Side-chain replacements in a minibinder against citrate lyase subunit beta

This site on citrate lyase subunit beta (citryl-CoA lyase) from Actinomycetes mixes arginines, aspartates and nonpolar side chains, many of them on loops. A binder has to cover the nonpolar surface without burying charges that lack a partner. All structures and outcomes here are computed, and none comes from a binding measurement.

Target sequence: MSAGRGPAWLFVPGDRPDRFAKAVASGADQVICDLEDAVLPAAKEPARDHVVGWLSTGGSAWVRVNPAGSSWHRDDVLGLAHCAGLQGVVVPKVESATDLEAVREVLTVPVAPLIESAAGVERVSAIVTADRVERLLLGTVDLAADLGCDEESDVVTHARCRLLLASRAAGRAAPVDGVTRALRDPGAVFADARRARREGFAGKLAIHPLQVEPIRSAFAPTPDEVAWAQGVIASAGGAAHGAVATSGLMVDAPVVERARRILAVAAAGTAAHETAEDEN

Starting binder sequence: GLYIFENAEEFKKWARREFKRRNGLPVDDESEDDVDDGEWYQSLVMSQLVVVQRGGRVFARRKR

Structure prediction before any mutation:
């Protein structure tokens, strides 16, 4: 089960501060201000200034810093050190736990390593156990490019399994799945997000605001699941009468806990949806 | 090969067309939506490129 962050993680280019409010208004559960692949090299320093300024003056978001070893990485990390609105840091192209050293030394917020290469997948058990790592993110586009294969390949599926198993084995929150490249195809986004939910991912990365609602819908409990959960809660704590409750089928603690989580997610989705709607 | 663009705006135009080409979408014009979304397409294309900027020009080549 996720660490309570919700499923839709939306990237917004850090050199487009005019888009930060739109990203928040999309209803995304996490906004990630991007200093990396959305931003050309000459714009990376100005983008950092925009993001730091926004996070220091009321904005709240994650930030994707430039990769460890890049000429921008340390300055990105140092710039974020005093941002009251910083929720966490995404480190891209992580291939070993040492890629997290500057972030770990300077910042106290959660870290989400983005695994997007064969080397990162091969070392994922060490990466996910590093101090302050909350969860992994999967970079499917970059991974497929590194492997020389299609994103739908069995090798990418294997990488998905590696992230899921390593996260669970380390007791970390479930990982977040990669982007769907069909920017304006909500059906494709929904289908990919339902697959991610079925496989145990806690969410999905979005690269366009139009992808947020399909992701949130895909991760929402279905009406049948809500009805099941409501029935479980009624059986466990309700008007159990006589021998049926004491001699019949027992609703054990893991089942009740799952039912409560389903209802909590359903309630949070309703509240978040109502809050994200424009007035009236 | 090596791609050379006179500035970031020209690179972004190329990135939009490259994304469409790779995804089997029409590349014949740029709608208002496409221009507004330019930076979003850039991230997807850049993941497969090595990009360097020198003197205002953008130099790009495929990673493999």

The 64-residue binder meets the target mainly through its second helix, supported by its first helix and second strand. Each variant is compared with the reference, the best design up to that point, which is initially the starting sequence.

Together, D33E and Q53A are predicted to be deleterious. Binder Asp33 only grazes target Arg184, whereas binder Gln53 lies against target Pro41 and Ala42 and hydrogen-bonds to the latter's backbone. An alanine side chain cannot make that bond, a possible cause, although the variant cannot be placed reliably.

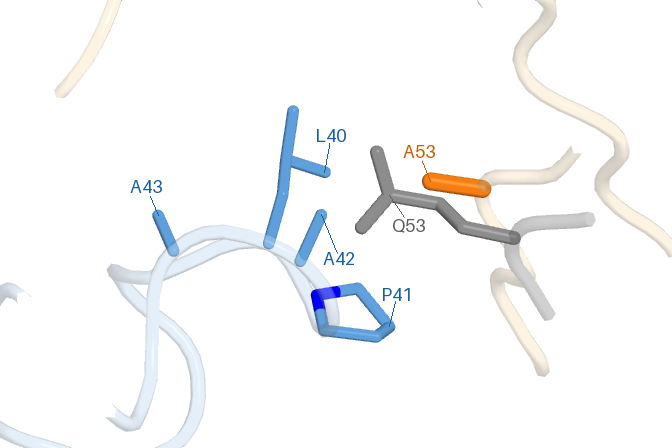
Q53A beside target Leu40, Pro41, Ala42 and Ala43, with the old side chain gray, the new one orange and target residues blue. The close-ups each come from a single predicted structure, whose polar contacts are dashed; only those that persist from model to model count as bonds in the text.

With D36E, the modelled interaction gets much stronger. In the second helix, binder Asp36 pairs with target Arg19, while glutamate forms salt bridges with both Arg19 and Lys22. Its extra methylene probably brings the second charge within reach. Binder Trp40 also gains contact with target Lys22 and Ala23 while leaving Ile207. This variant becomes the reference.

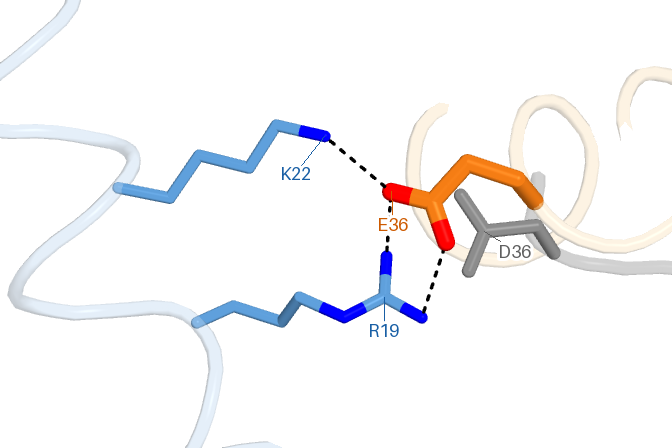
D36E with target Arg19 and Lys22.

The pair L44D and S47R is predicted to be severely damaging. In the reference, binder Leu44 rests on target Ile207, and binder Ser47 hydrogen-bonds to target Asp142. No dependable arrangement emerges for the variant, but a carboxylate beside isoleucine and an arginine in a serine's space are both plausible liabilities.

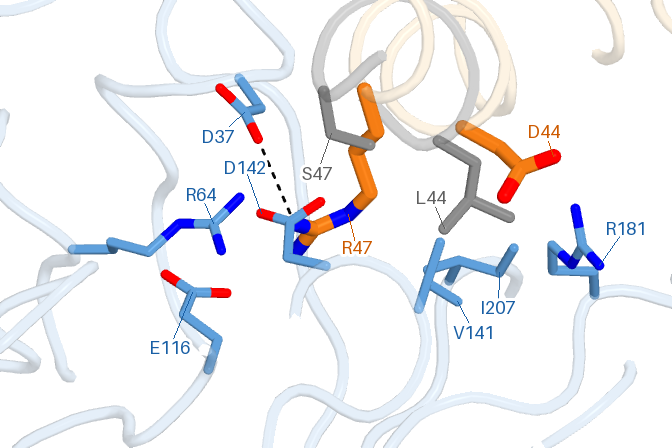
L44D and S47R among target Asp37, Asp142, Arg181 and Ile207.

For F19L with V51I, the predicted effect is positive, and both are carried forward. On the binder's strand, Ile51 reaches target Leu40 as well as Pro41. In its first helix, Leu19 touches target Leu183 less than phenylalanine does, but binder Asn23 now meets that residue and hydrogen-bonds to its backbone. Either change could underlie the gain.

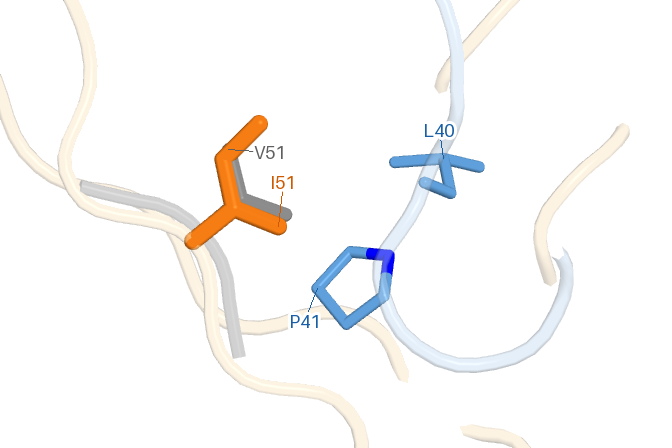
V51I next to target Leu40 and Pro41.

Combining S43F and S47H makes the modelled interaction much weaker. Binder Ser43 sits against target Asp37 and Ala38, and binder Ser47 against target Asp37 and Asp142. Rings may be too bulky for this close approach, though the variant's placement is too uncertain to confirm it.

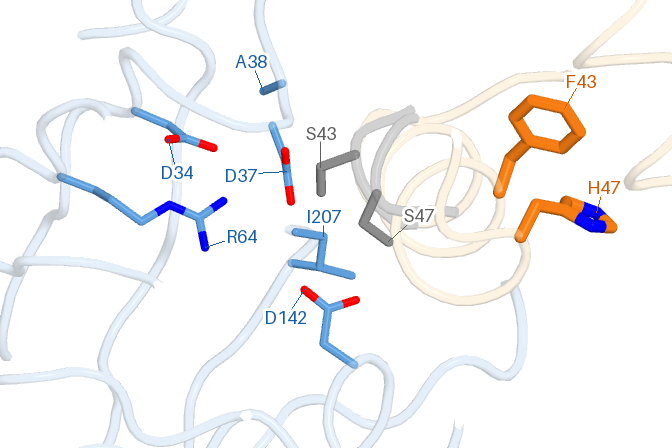
S43F and S47H laid onto the reference pose, near target Asp37, Ala38, Asp142 and Ile207.

R22Q with Y41M is predicted to be beneficial, giving a new reference. Binder Met41 covers the same target residues as the tyrosine: Leu183, Ile207 and His208. Binder Arg22 has no lasting contact, and glutamine only brushes target Arg181. A flexible methionine may fit better, or removing a positive charge near Arg181 may help; the contacts do not settle which.

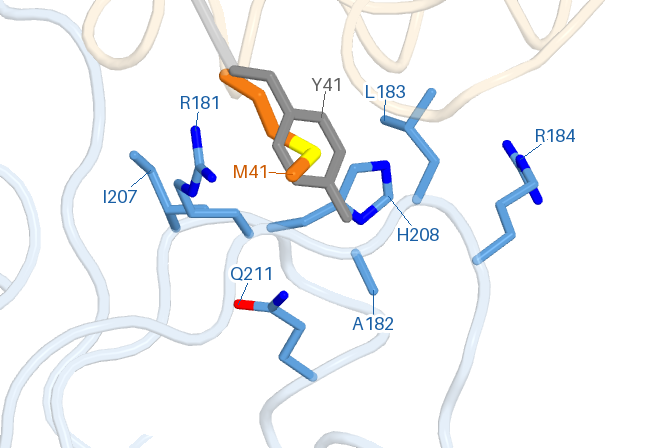
Y41M with target Leu183, Ile207, His208 and their neighbors.

D33N is predicted to be neutral and is not retained. Binder Asp33 forms a salt bridge with target Arg184 in this reference, and asparagine substitutes a hydrogen bond. A charge at this position therefore seems dispensable.

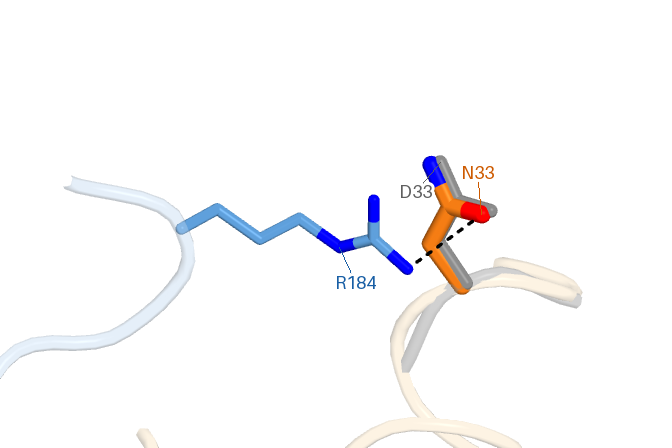
D33N beside target Arg184.

The predicted effect of L19K with L25M is strongly negative. Binder Lys19 keeps the leucine's contact with target Leu183 and hydrogen-bonds to the backbone of Arg181, but brings a positive charge close to that arginine. Binder Asn23 also loses its hydrogen bond. These costs may outweigh the closer contact that binder Met25 makes with target Leu183.

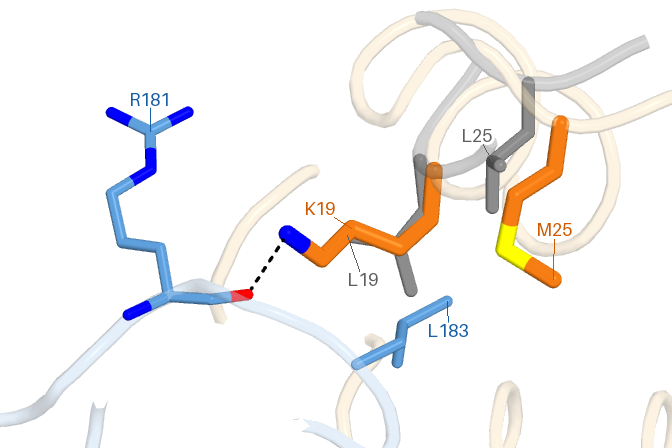
L19K and L25M with target Arg181 and Leu183.

D33E with I51V is predicted to be tolerated, leaving the reference unchanged. Binder Glu33 preserves the salt bridge to target Arg184, while binder Val51 keeps target Pro41 and gives up Leu40. This points toward Q53A in the earlier loss and F19L in the earlier gain, although neither is tested alone.

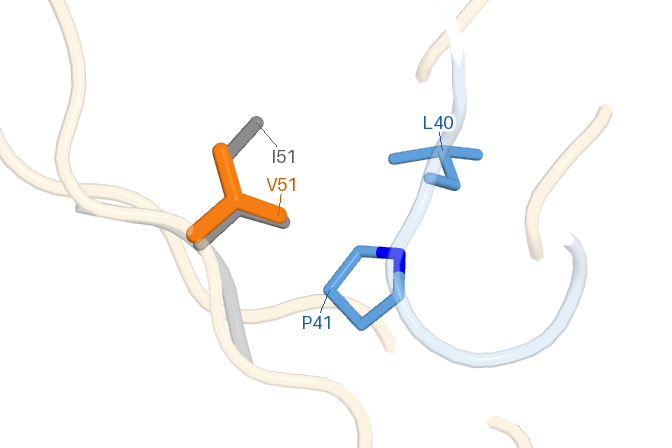
I51V next to target Leu40 and Pro41.

With E36A and S43P, the modelled interaction gets weaker. Binder Ala36 forfeits the salt bridges to target Arg19 and Lys22. Binder Pro43 still meets target Asp37 and Ala38 and adds Ile207, but proline lacks the amide hydrogen that helps hold a helix together. Both replacements could contribute.

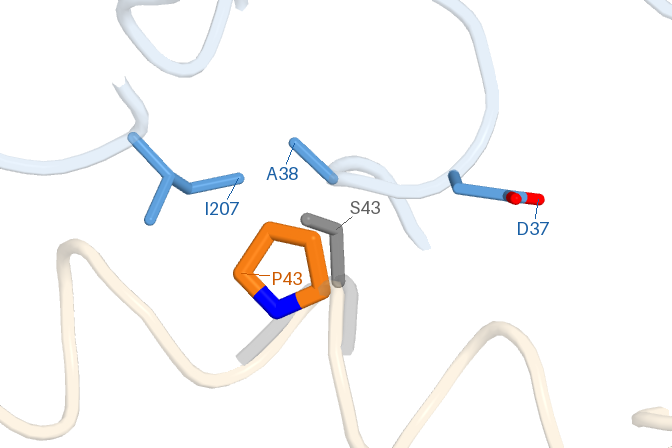
S43P with target Asp37, Ala38 and Ile207.

L44E with Q53W is predicted to be highly deleterious. Binder Glu44 touches target Arg181 and Ile207 as leucine does, but forms no salt bridge, so its charge may be partly buried without compensation. Binder Trp53 stays on target Ala42 yet loses both the backbone hydrogen bond and the contact with Pro41.

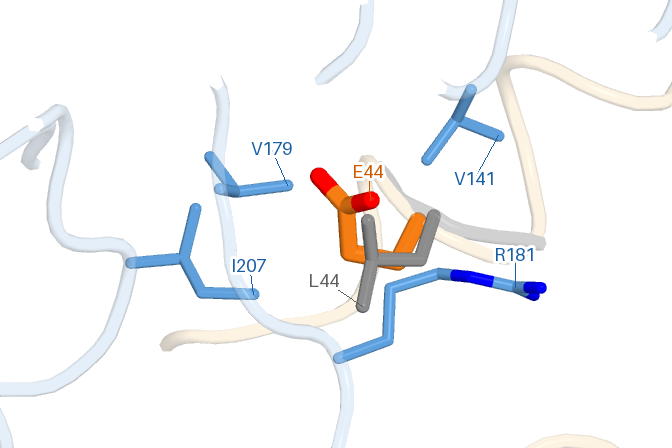
L44E among target Val141, Val179, Arg181 and Ile207.

For N23E with S43I, the predicted effect is negative. Binder Glu23 trades the hydrogen bond to the target's Leu183 backbone for a salt bridge with Arg181. Binder Ile43 adds target Ile207 to the serine's contacts. The lost bond or crowding by the branched side chain may cancel any benefit from these additions.

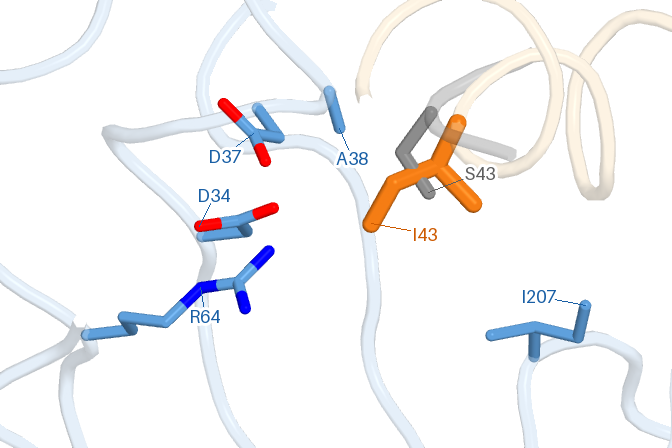
S43I near target Asp34, Asp37, Ala38, Arg64 and Ile207.

D37V with Q42M leaves the modelled interaction about as strong, and neither is kept. Binder Val37 loses the aspartate's salt bridge to target Arg184 and hydrogen bond to His208, while binder Met42 loses the glutamine's bond to the target's Ala38 backbone. Neighboring acids appear to compensate: binder Asp34 takes up target Arg184, and binder Glu36 bonds to target His208.

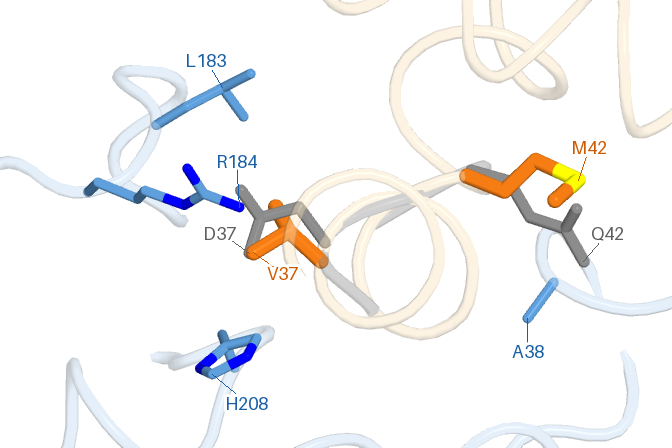
D37V and Q42M with target Ala38, Leu183, Arg184 and His208.

The replacement K20R is predicted to be neutral, so the reference stands. Either side chain only skims target Leu183, consistent with a peripheral position where the charge stays the same.

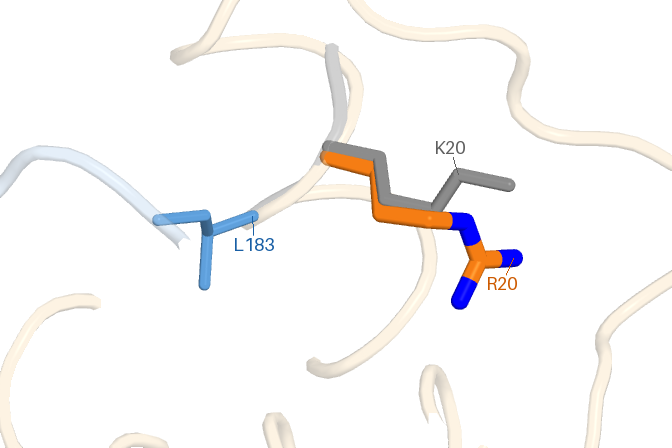
K20R beside target Leu183.

E39D has no appreciable predicted effect and is not adopted. The shorter binder Asp39 still forms salt bridges with target Arg16 and Arg19. Length apparently matters less here than at binder position 36.

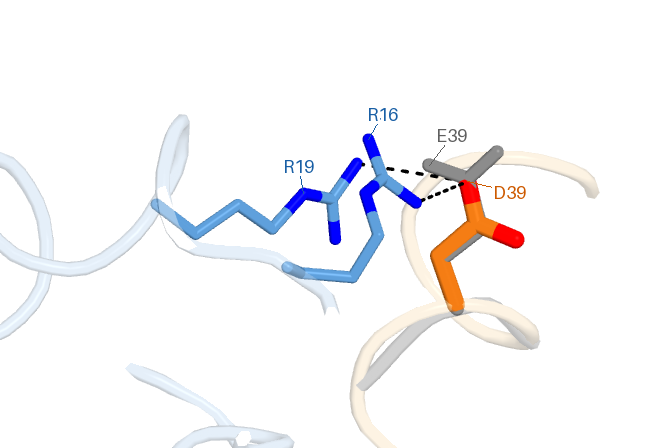
E39D with target Arg16 and Arg19.

W40M is predicted to be damaging. Binder Trp40 spreads across target Val12, Pro13, His208 and Pro209 and extends to the helix bearing Arg19, Lys22 and Ala23. Methionine keeps the first group but misses that helix, suggesting that the breadth of the indole ring matters as well as its nonpolar character.

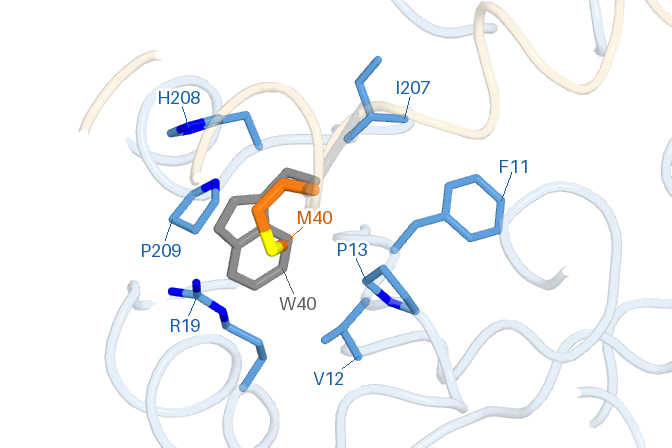
W40M among target Val12, Pro13, Arg19, His208 and Pro209.

On its own, Q42M is predicted to be tolerated, without displacing the reference. The hydrogen bond from binder Gln42 to the target's Ala38 backbone disappears, and methionine finds no stable partner, so that bond seems to contribute little.

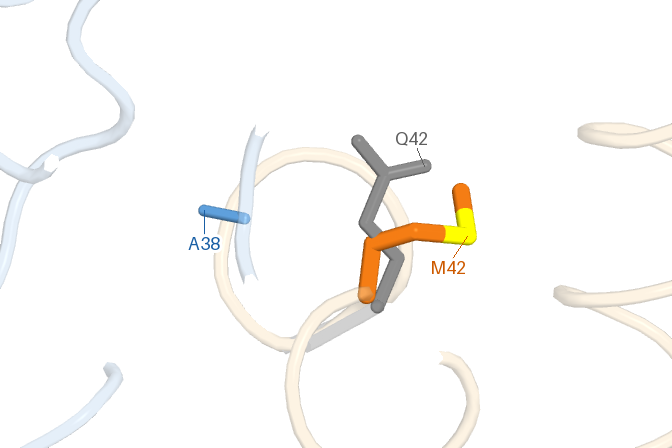
Q42M beside target Ala38.

The best design overall carries F19L, R22Q, D36E, Y41M and V51I. Its interface is modelled with confidence, and its predicted interaction is much stronger than that of the start.

Final binder sequence: GLYIFENAEEFKKWARRELKRQNGLPVDDESEDDVEDGEWMQSLVMSQLVIVQRGGRVFARRKR

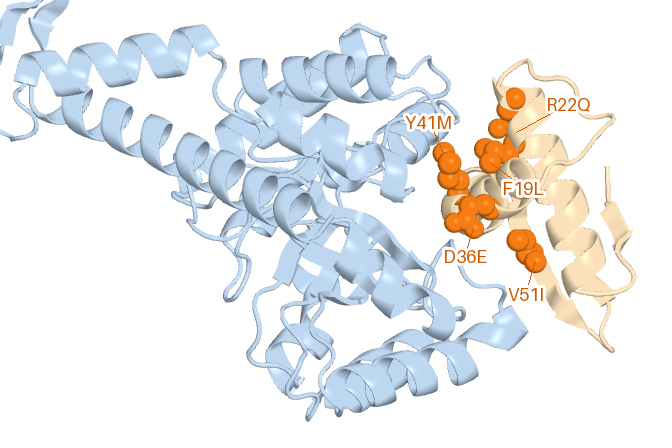
The whole final complex, with the target pale blue, the binder pale orange and side chains that differ from the start shown as orange spheres.

The predictions favor a binder helix that presents acids to the target's basic residues alongside a broad nonpolar face. The clearest preferences, each isolated by a single replacement, are glutamate at binder position 36, reaching target Arg19 and Lys22, and tryptophan at 40. Either acid serves at 39, while binder positions 20, 33, 37 and 42 accept the alternatives tried.

Paired replacements give less certain guidance. They favor binder Met41 and Leu44 over target Ile207, small serines at binder positions 43 and 47 near target Asp37, and binder Leu19 and Asn23 at target Leu183, with glutamine at binder position 22. On the strand, they favor valine or isoleucine at 51 and a glutamine at 53 that bonds to the target's Ala42 backbone. They argue against lysine at binder position 19, acids at 44, bulky residues at 43 or 47, proline at 43, and giving up the hydrogen bonds that binder Asn23 and Gln53 make to the target backbone.